Client: A loop phenylalanine, the second of an adjacent pair, stands out at this site on the CENP-V/GFA domain-containing protein from Dothideomycetes.

The target reads: MSDTNTKPAEDKMPAAPDSAAPSKKYDASCHCGAFKYTIEASPPLDDPAAEIAICNCSICVRNGYMHIYPPNDRVVFTKGDISEFKSYLFGSDRVAHYFCGTCGSSCMARSVVPGFFEGMTCVNVRMLEGVDFKALNIKEMDGKNYNP

The starting minibinder reads: DEEEEELAALLEMLRNAKSKKEEDAVFELFAKFPPDKVLRFVNKNGYESLSADQRQALRIYLFMLAMHHDDQ

The predicted pose of the binder on its target:
């Protein structure tokens, strides 16, 4: 039984579930190597059930984002850390888009608002080693027209 | 209230979805509401009727939209 089925508090965003499902660790880095990290993806990226997001909104189009959304504890730095990235925020300034200040690689993003999708990382899989990008199962998202 | 009635109808549609395609169509309808409101509603009212995987998939769908289209 997974502990991810524990009912969260009513006034908080749900935590990412603890997964016993298959996973795979991938080495990742920015182009210049100033940042090195590992990403544990569940399911593995070559699994047909693994959905990799491509969004049509302006930031995603410009940066060529291909995203997965692991919990923070599945993003482990081996060189550098999140605080050393340059960050870009726009709109309501809820999300920091992290990039390498040396080579410009767009590596990941996180909410900077407590309680708003806290504990999740948006990871650009273009930084991952050993990925066949032409074989990924792509989910196209309409962020351009999103207006709740 | 009226928003809760709409969200309850969407929850029932999600519970009855029989494919990923149907599930995604319901997620699009949920995305018309503020994401924190949707997830609080689902936590309160959908915990027993939805699988953990469905709840996580909805959470990811809303995160994807909210974080990349932040024009509020």
């Amino acid at each position: 039984m997974s502990d991810t089925n524990t009912k969260p508090a009513e006034d908080k965003m749900p935590a990412a579930p603890d997964s016993a499902a298959p996973s795979k660790k991938y080495d990742a880095s920015c182009h210049c190597g100033a940042f090195k990290y590992t990403i544990e993806a569940s399911p593995p990226l070559d699994d047909p059930a693994a959905e990799i997001a491509i969004c049509n909104c302006s930031i995603c189009v410009r940066n060529g984002y291909m995203h997965i959304y692991p919990p923070n504890d599945r993003v482990v730095f081996t060189k550098g850390d999140i605080s050393e990235f340059k960050s870009y925020l726009f709109g309501s300034d809820r999300v920091a888009h992290y990039f390498c200040g040396t080579c410009g690689s767009s590596c990941m993003a996180r909410s900077v608002v407590p309680g708003f999708f806290e504990g999740m990382t948006c990871v650009n899989v273009r930084m991952l080693e050993g990925v066949d990008f032409k074989a990924l199962n792509i989910k196209e998202m309409d962020g351009k027209n999103y207006n709740p | 209230d009226e928003e809760e009635e709409e969200l309850a109808a969407l929850l029932e549609m999600l519970r009855n979805a029989k494919s990923k395609k149907e599930e995604d169509a319901v997620f699009e309808l949920f995305a018309k509401f503020p994401p924190d409101k949707v997830l609080r509603f689902v936590n309160k009212n959908g915990y027993e009727s939805l699988s953990a995987d469905q709840r996580q998939a909805l959470r990811i769908y809303l995160f994807m939209l909210a974080m990349h289209h932040d024009d509020q």

Consultant: That residue is the target's Phe117, which the binder meets with helices 3 and 4. Every structure and outcome here reflects a prediction model's view of the interface, and none comes from a laboratory. Each variant is compared with the reference, the best design so far.

Client: What does p.Arg59Lys + p.Leu62Val do?

Consultant: It is expected to hurt. Both original helix 4 residues touch target Phe117, and Arg59 also reaches target Pro14 and Met120. Shorter side chains may cover that greasy patch poorly, but the variant has no reliable pose to inspect.

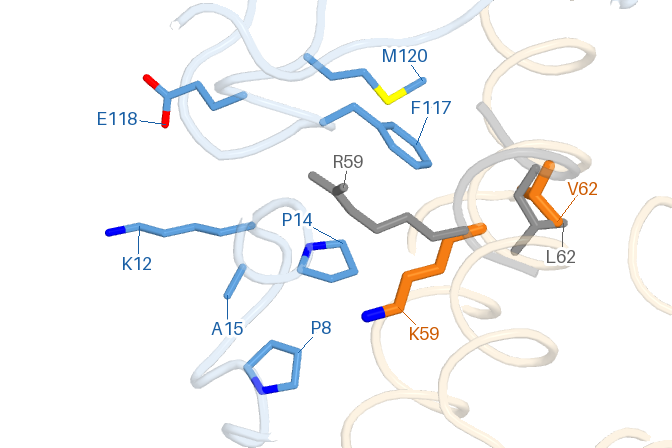
Binder p.Arg59Lys + p.Leu62Val near target Pro14, Phe117 and Met120, with old side chains gray, new ones orange and target residues blue. In every panel, a dashed line is a polar contact in that particular model; some don't hold up in repeat predictions, and the text doesn't count them.

Client: And p.Leu62Val + p.Asp70Leu?

Consultant: This pair is expected to hurt badly. Besides shortening position 62, it removes the charge from a helix 4 residue that grazes target Phe90. The placement is again too uncertain to explain, and the starting design remains the reference.

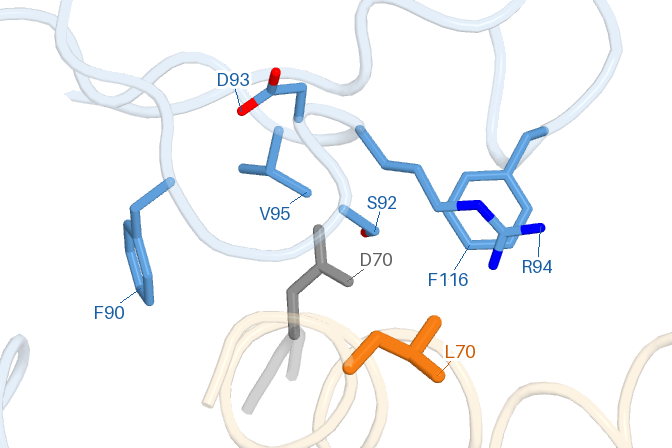
Binder p.Asp70Leu near target Phe90, Ser92 and Arg94.

Client: How about p.Ala31Ser + p.Arg59Tyr?

Consultant: That is expected to help, and becomes the reference. Tyr59 keeps target Phe117 and Met120 and trades target Pro14 for Ala15, Ala16 and Pro17, a nonpolar stretch that plausibly suits a ring. Position 31, in helix 2, only brushes the target either way, though its contribution cannot be separated.

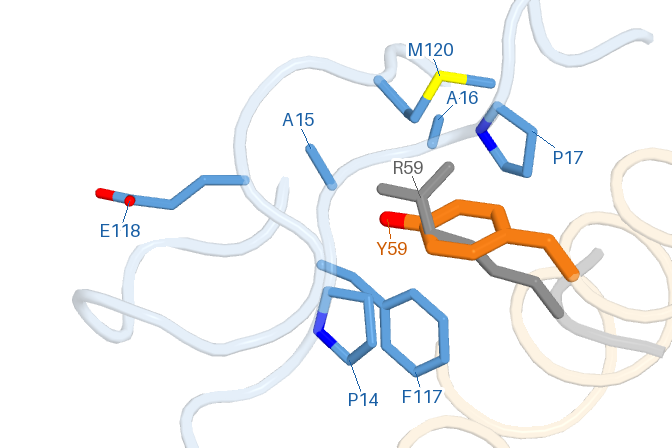
Binder p.Arg59Tyr near target Ala15, Pro17, Phe117 and Met120.

Client: What about p.Ile60Gly + p.Met64Gln + p.His68Ala, all in helix 4?

Consultant: They are expected to help, so we keep them. The pose shifts, and Gln64 takes over the hydrogen bonds that binder His68 made to target His67 and Tyr69. Ala68 settles against target Gly143 and Tyr146, while Gly60 largely lets go of target Tyr69. Less bulk may let the helix reseat around the glutamine's amide.

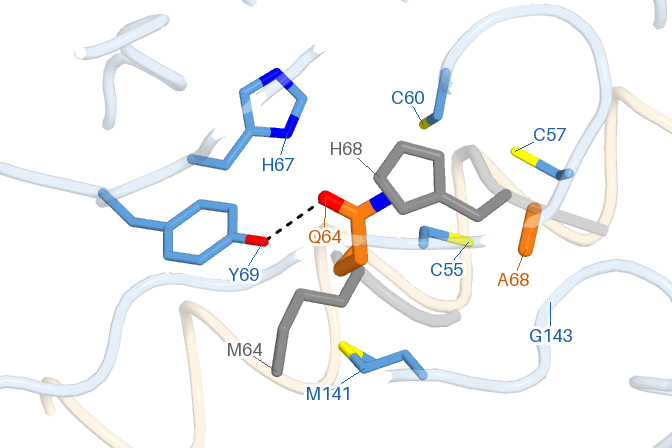
Binder p.His68Ala + p.Met64Gln near target His67, Tyr69 and Gly143, with the old binder laid onto the new pose.

Client: Does p.Phe27Tyr + p.Phe63Leu matter?

Consultant: Little change is expected, and the reference stands. In helix 4, Leu63 retains target Phe117 and Cys122, exchanging target Val95 and Arg110 for Met120, so a smaller hydrophobe seems tolerable here. Position 27, in helix 2, merely skims target Lys139 with either ring.

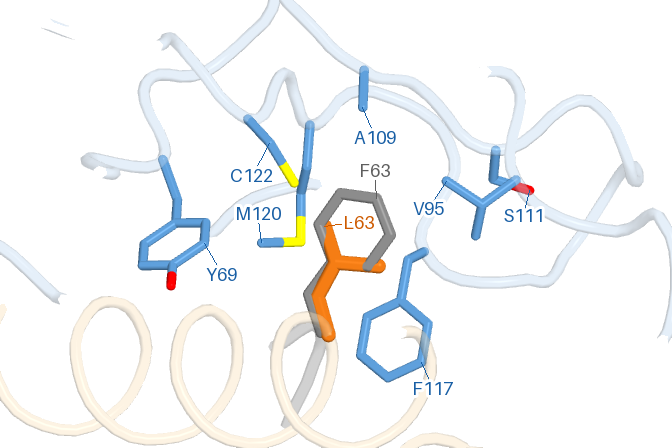
Binder p.Phe63Leu near target Val95, Phe117, Met120 and Cys122.

Client: Next, p.Glu23Arg + p.Leu39Tyr?

Consultant: This one is expected to help and is carried forward. Glu23 in helix 2 had no lasting contact, whereas Arg23 forms a salt bridge with target Glu51, despite the nearby positive charge of target Lys139. In helix 3, Tyr39 keeps target Phe117 but loses target Met13. Either the charge pair or the aromatic packing could be responsible.

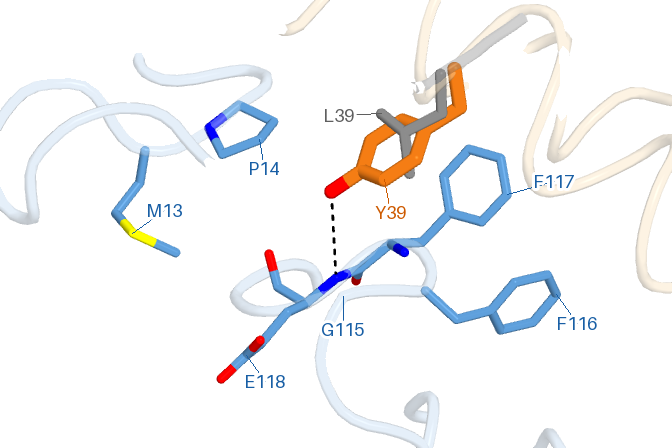
Binder p.Leu39Tyr near target Met13, Phe116 and Phe117.

Client: What happens with p.Phe33Tyr + p.Gln56Met + p.Tyr59Gln?

Consultant: The expected effect is neutral, so none is kept. Loop residue Tyr33 gains a backbone hydrogen bond to target Tyr146. In helix 4, Met56 stays by target Pro17 but loses glutamine's bond to the backbone of target Ser42, and Gln59 swaps target Pro14 and Ala15 for Phe117. Gains and losses may cancel.

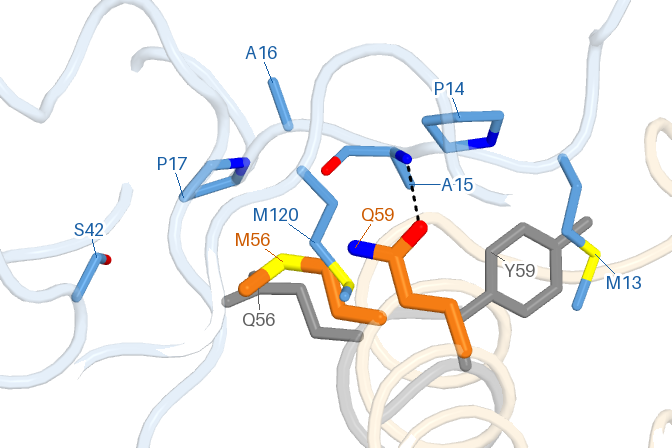
Binder p.Tyr59Gln + p.Gln56Met near target Ala15, Pro17, Ser42 and Met120.

Client: And p.Ser31Val + p.Lys32Ile + p.Phe63Ile?

Consultant: Those are expected to hurt. Val31 gains packing on target Tyr146, position 32 remains peripheral, and Ile63 trades target Met120 for Tyr69. The contacts give no clear cause, although all three newcomers branch close to the backbone, which helices generally disfavor.

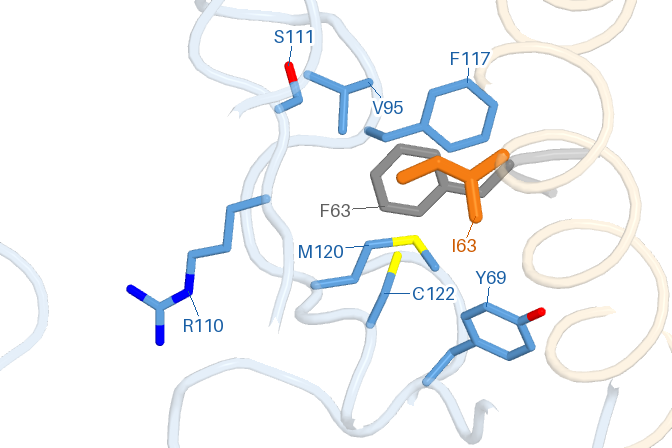
Binder p.Phe63Ile near target Tyr69, Phe117, Met120 and Cys122.

Client: How does p.Ser31Ala + p.Pro35Val + p.His69Ala fare?

Consultant: It is expected to help, giving a new reference. The restored Ala31 now rests on target Tyr146. Val35, in helix 3, hydrogen-bonds to that tyrosine through its backbone, perhaps because it has the amide hydrogen proline lacks. Ala69, in helix 4, keeps the same tyrosine and releases target Pro148. Small side chains may make room for the ring.

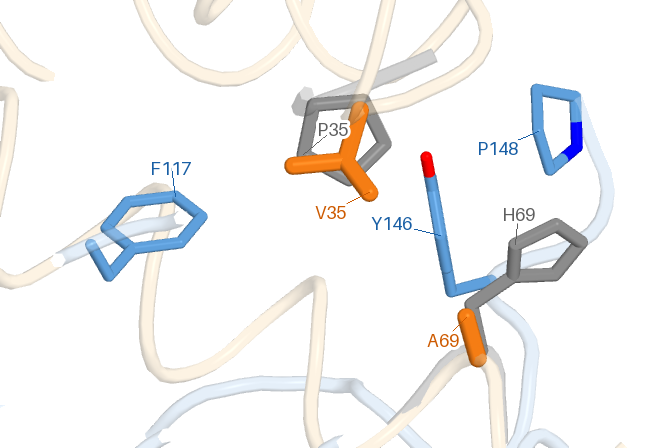
Binder p.Pro35Val + p.His69Ala near target Tyr146 and Pro148.

Client: What of p.Leu62Arg + p.Phe63Leu + p.Leu65Phe?

Consultant: Together they are expected to hurt severely. Arg62 still meets target Phe117, but brings charge to a nonpolar contact. Leu63 loses target Tyr69, Val95 and Arg110. Phe65, also in helix 4, spreads from target Tyr146 onto Met141, Asp142 and Gly143, possibly crowding them. Leu63 seemed tolerated earlier, which casts suspicion on the other two, though that was a different reference.

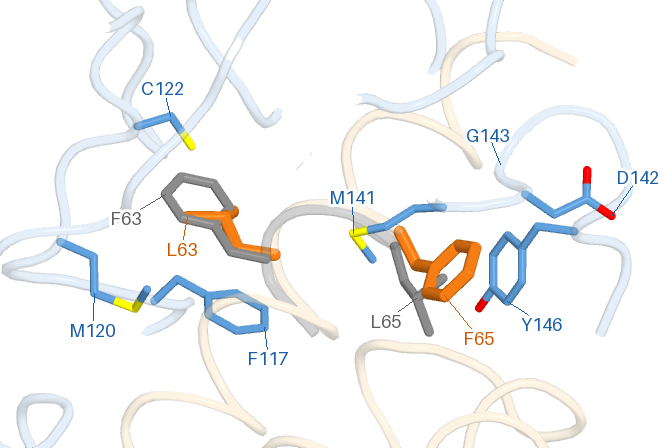
Binder p.Phe63Leu + p.Leu65Phe near target Phe117, Met141 and Tyr146.

Client: Then p.Lys20His + p.Arg55Met + p.Asp70Phe?

Consultant: That set is expected to hurt. In helix 2, His20 reduces a salt bridge with target Glu51 to a hydrogen bond. Phe70 gives up aspartate's bonds to the side chain and backbone of target Ser92, and hardly reaches target Phe90. Position 55, in helix 4, had little contact to lose, so the polar losses look likelier causes.

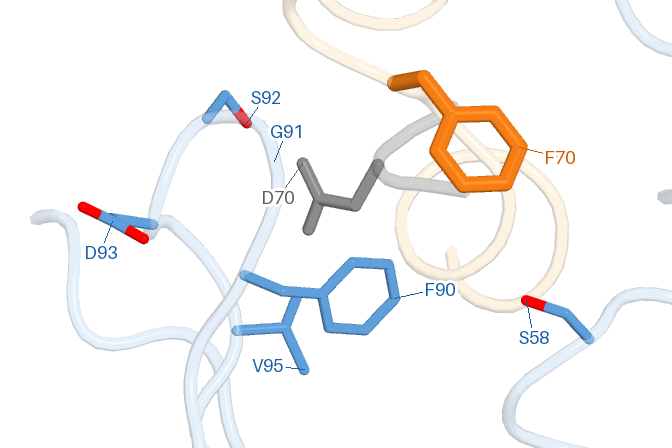
Binder p.Asp70Phe near target Phe90, Gly91 and Ser92.

Client: Would p.Val35Tyr + p.Asn43Asp + p.Tyr61Phe change things?

Consultant: No real difference is expected, and the reference holds. Tyr35 keeps the backbone bond to target Tyr146, adding packing on target Phe116 and Phe117 and a hydrogen bond to target Arg94. Position 43, in helix 3, stays clear, and either ring at 61, in helix 4, lies on target Met141. Extra contacts need not improve a prediction.

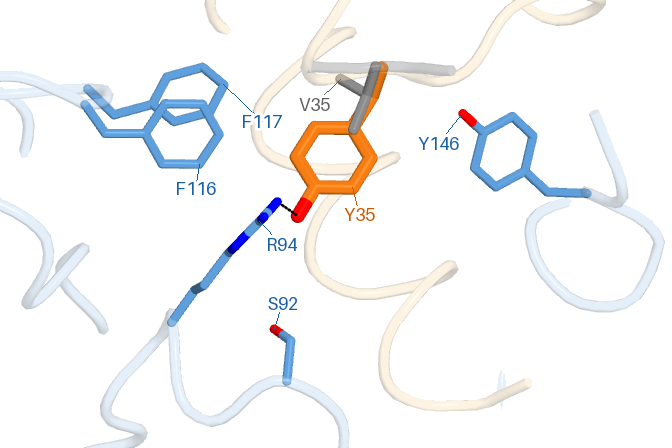
Binder p.Val35Tyr near target Arg94, Phe116, Phe117 and Tyr146.

Client: How about p.Phe27Arg + p.Tyr39Ser + p.Asp71Glu?

Consultant: It is expected to hurt a great deal. The pose moves, and Arg27 pairs with target Glu51, near target Lys139, while binder Arg23 loses its bridge. Ser39 preserves tyrosine's contacts with much less surface. Glu71, ending helix 4, still bonds to target Ser58 but leaves target Phe90. Crowded positive charge and thinner packing may both contribute.

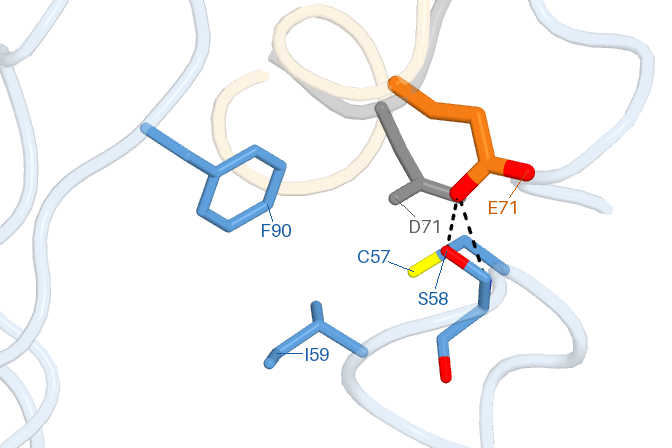
Binder p.Asp71Glu near target Cys57, Ser58 and Phe90.

Client: And p.Phe27Lys + p.Leu65Phe + p.Asp71Ser?

Consultant: These too are expected to hurt. Lys27 bridges to target Glu51, and Phe65 again extends to target Met141 and Gly143. Ser71 keeps only target Cys57, losing target Phe90 and the hydrogen bonds to target Ser58. Another salt bridge apparently cannot offset the accompanying changes.

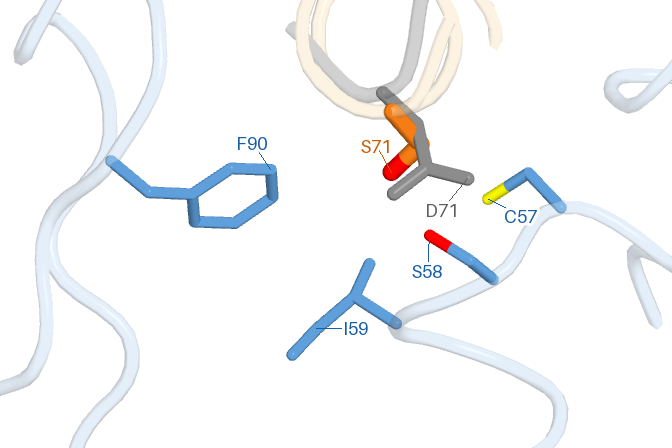
Binder p.Asp71Ser near target Cys57, Ser58 and Phe90.

Client: What does p.Lys20Phe + p.Tyr39Ile + p.Leu62Val give?

Consultant: A variant expected to hurt greatly. Phe20 cannot form the salt bridge with target Glu51. Ile39 loses both packing and a backbone hydrogen bond at target Phe117, which Val62 scarcely reaches. Uncovering that ring is a plausible cause. Every variant containing Val62 fares poorly, though it never appears alone.

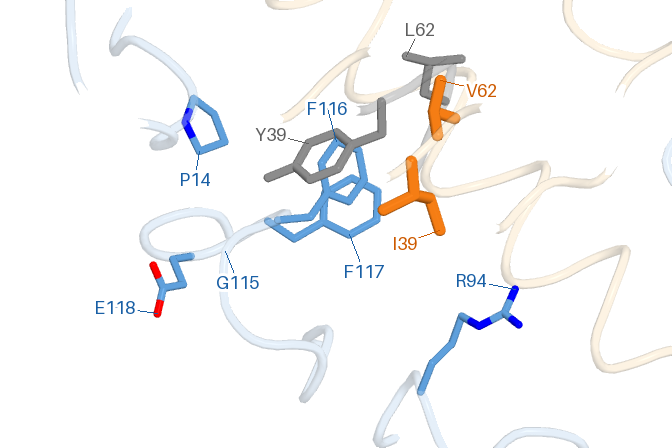
Binder p.Tyr39Ile + p.Leu62Val near target Phe116 and Phe117.

Client: And p.Val35Pro + p.Asp70Met + p.Gln72Met?

Consultant: The combination is expected to hurt. Pro35 still touches target Tyr146 but loses the backbone bond. Met70 exchanges its bonds to target Ser92 for packing on target Arg94, Val95 and Phe116. At the binder's tip, Met72 touches target Asn147 instead of bonding to the backbone of target Gly143 and Tyr146. Greasy contact seems a poor substitute for these hydrogen bonds.

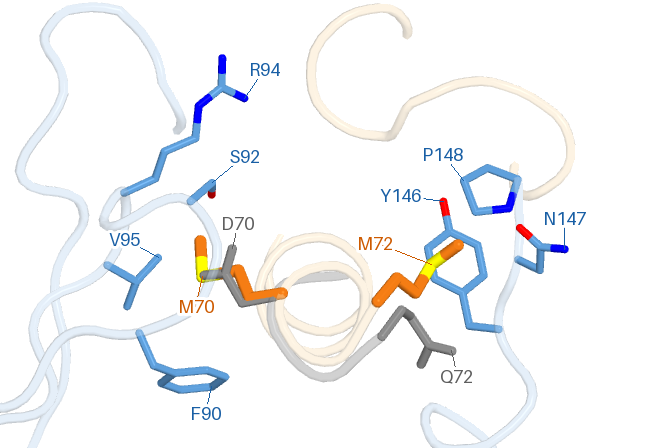
Binder p.Asp70Met + p.Gln72Met near target Ser92, Val95, Tyr146 and Asn147.

Client: Which design comes out best overall?

Consultant: The reference established by p.Ser31Ala + p.Pro35Val + p.His69Ala. It is predicted to be far better than the start, with a confidently modelled interface.

Its sequence is: DEEEEELAALLEMLRNAKSKKERDAVFELFAKFPVDKVYRFVNKNGYESLSADQRQALYGYLFQLAMAADDQ

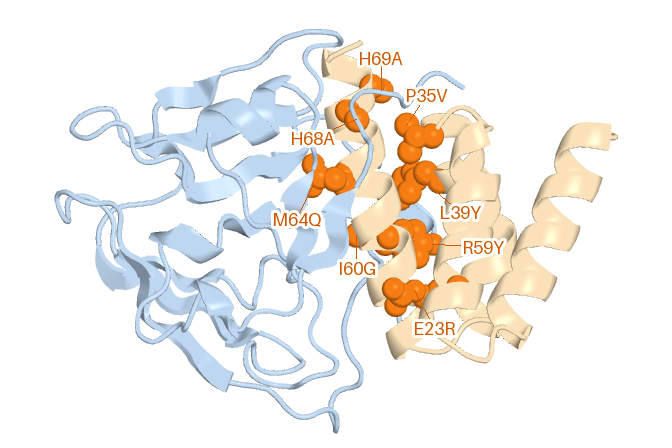
The final complex, with the target pale blue, the binder pale orange and side chains differing from the start as orange spheres.

Client: So what does this target want from a binder?

Consultant: The predictions favor nonpolar cover around target Phe116, Phe117 and Met120, supplied by binder Tyr39, Tyr59, Leu62 and Phe63. Beside target Tyr146, they favor alanines at binder positions 31, 68 and 69, leucine at 65, and a free backbone amide at 35.

The favored polar anchors are binder Gln64 for target His67 and Tyr69, Lys20 and Arg23 for target Glu51, Asp70 for target Ser92, Asp71 for target Ser58, and Gln72 for the target backbone at Gly143 and Tyr146.

Because replacements come in groups, blame is inferred, but the predictions discourage shortening or charging binder position 62, shrinking 39, enlarging 65, adding positive charge at 27, and trading those polar anchors for hydrophobic bulk.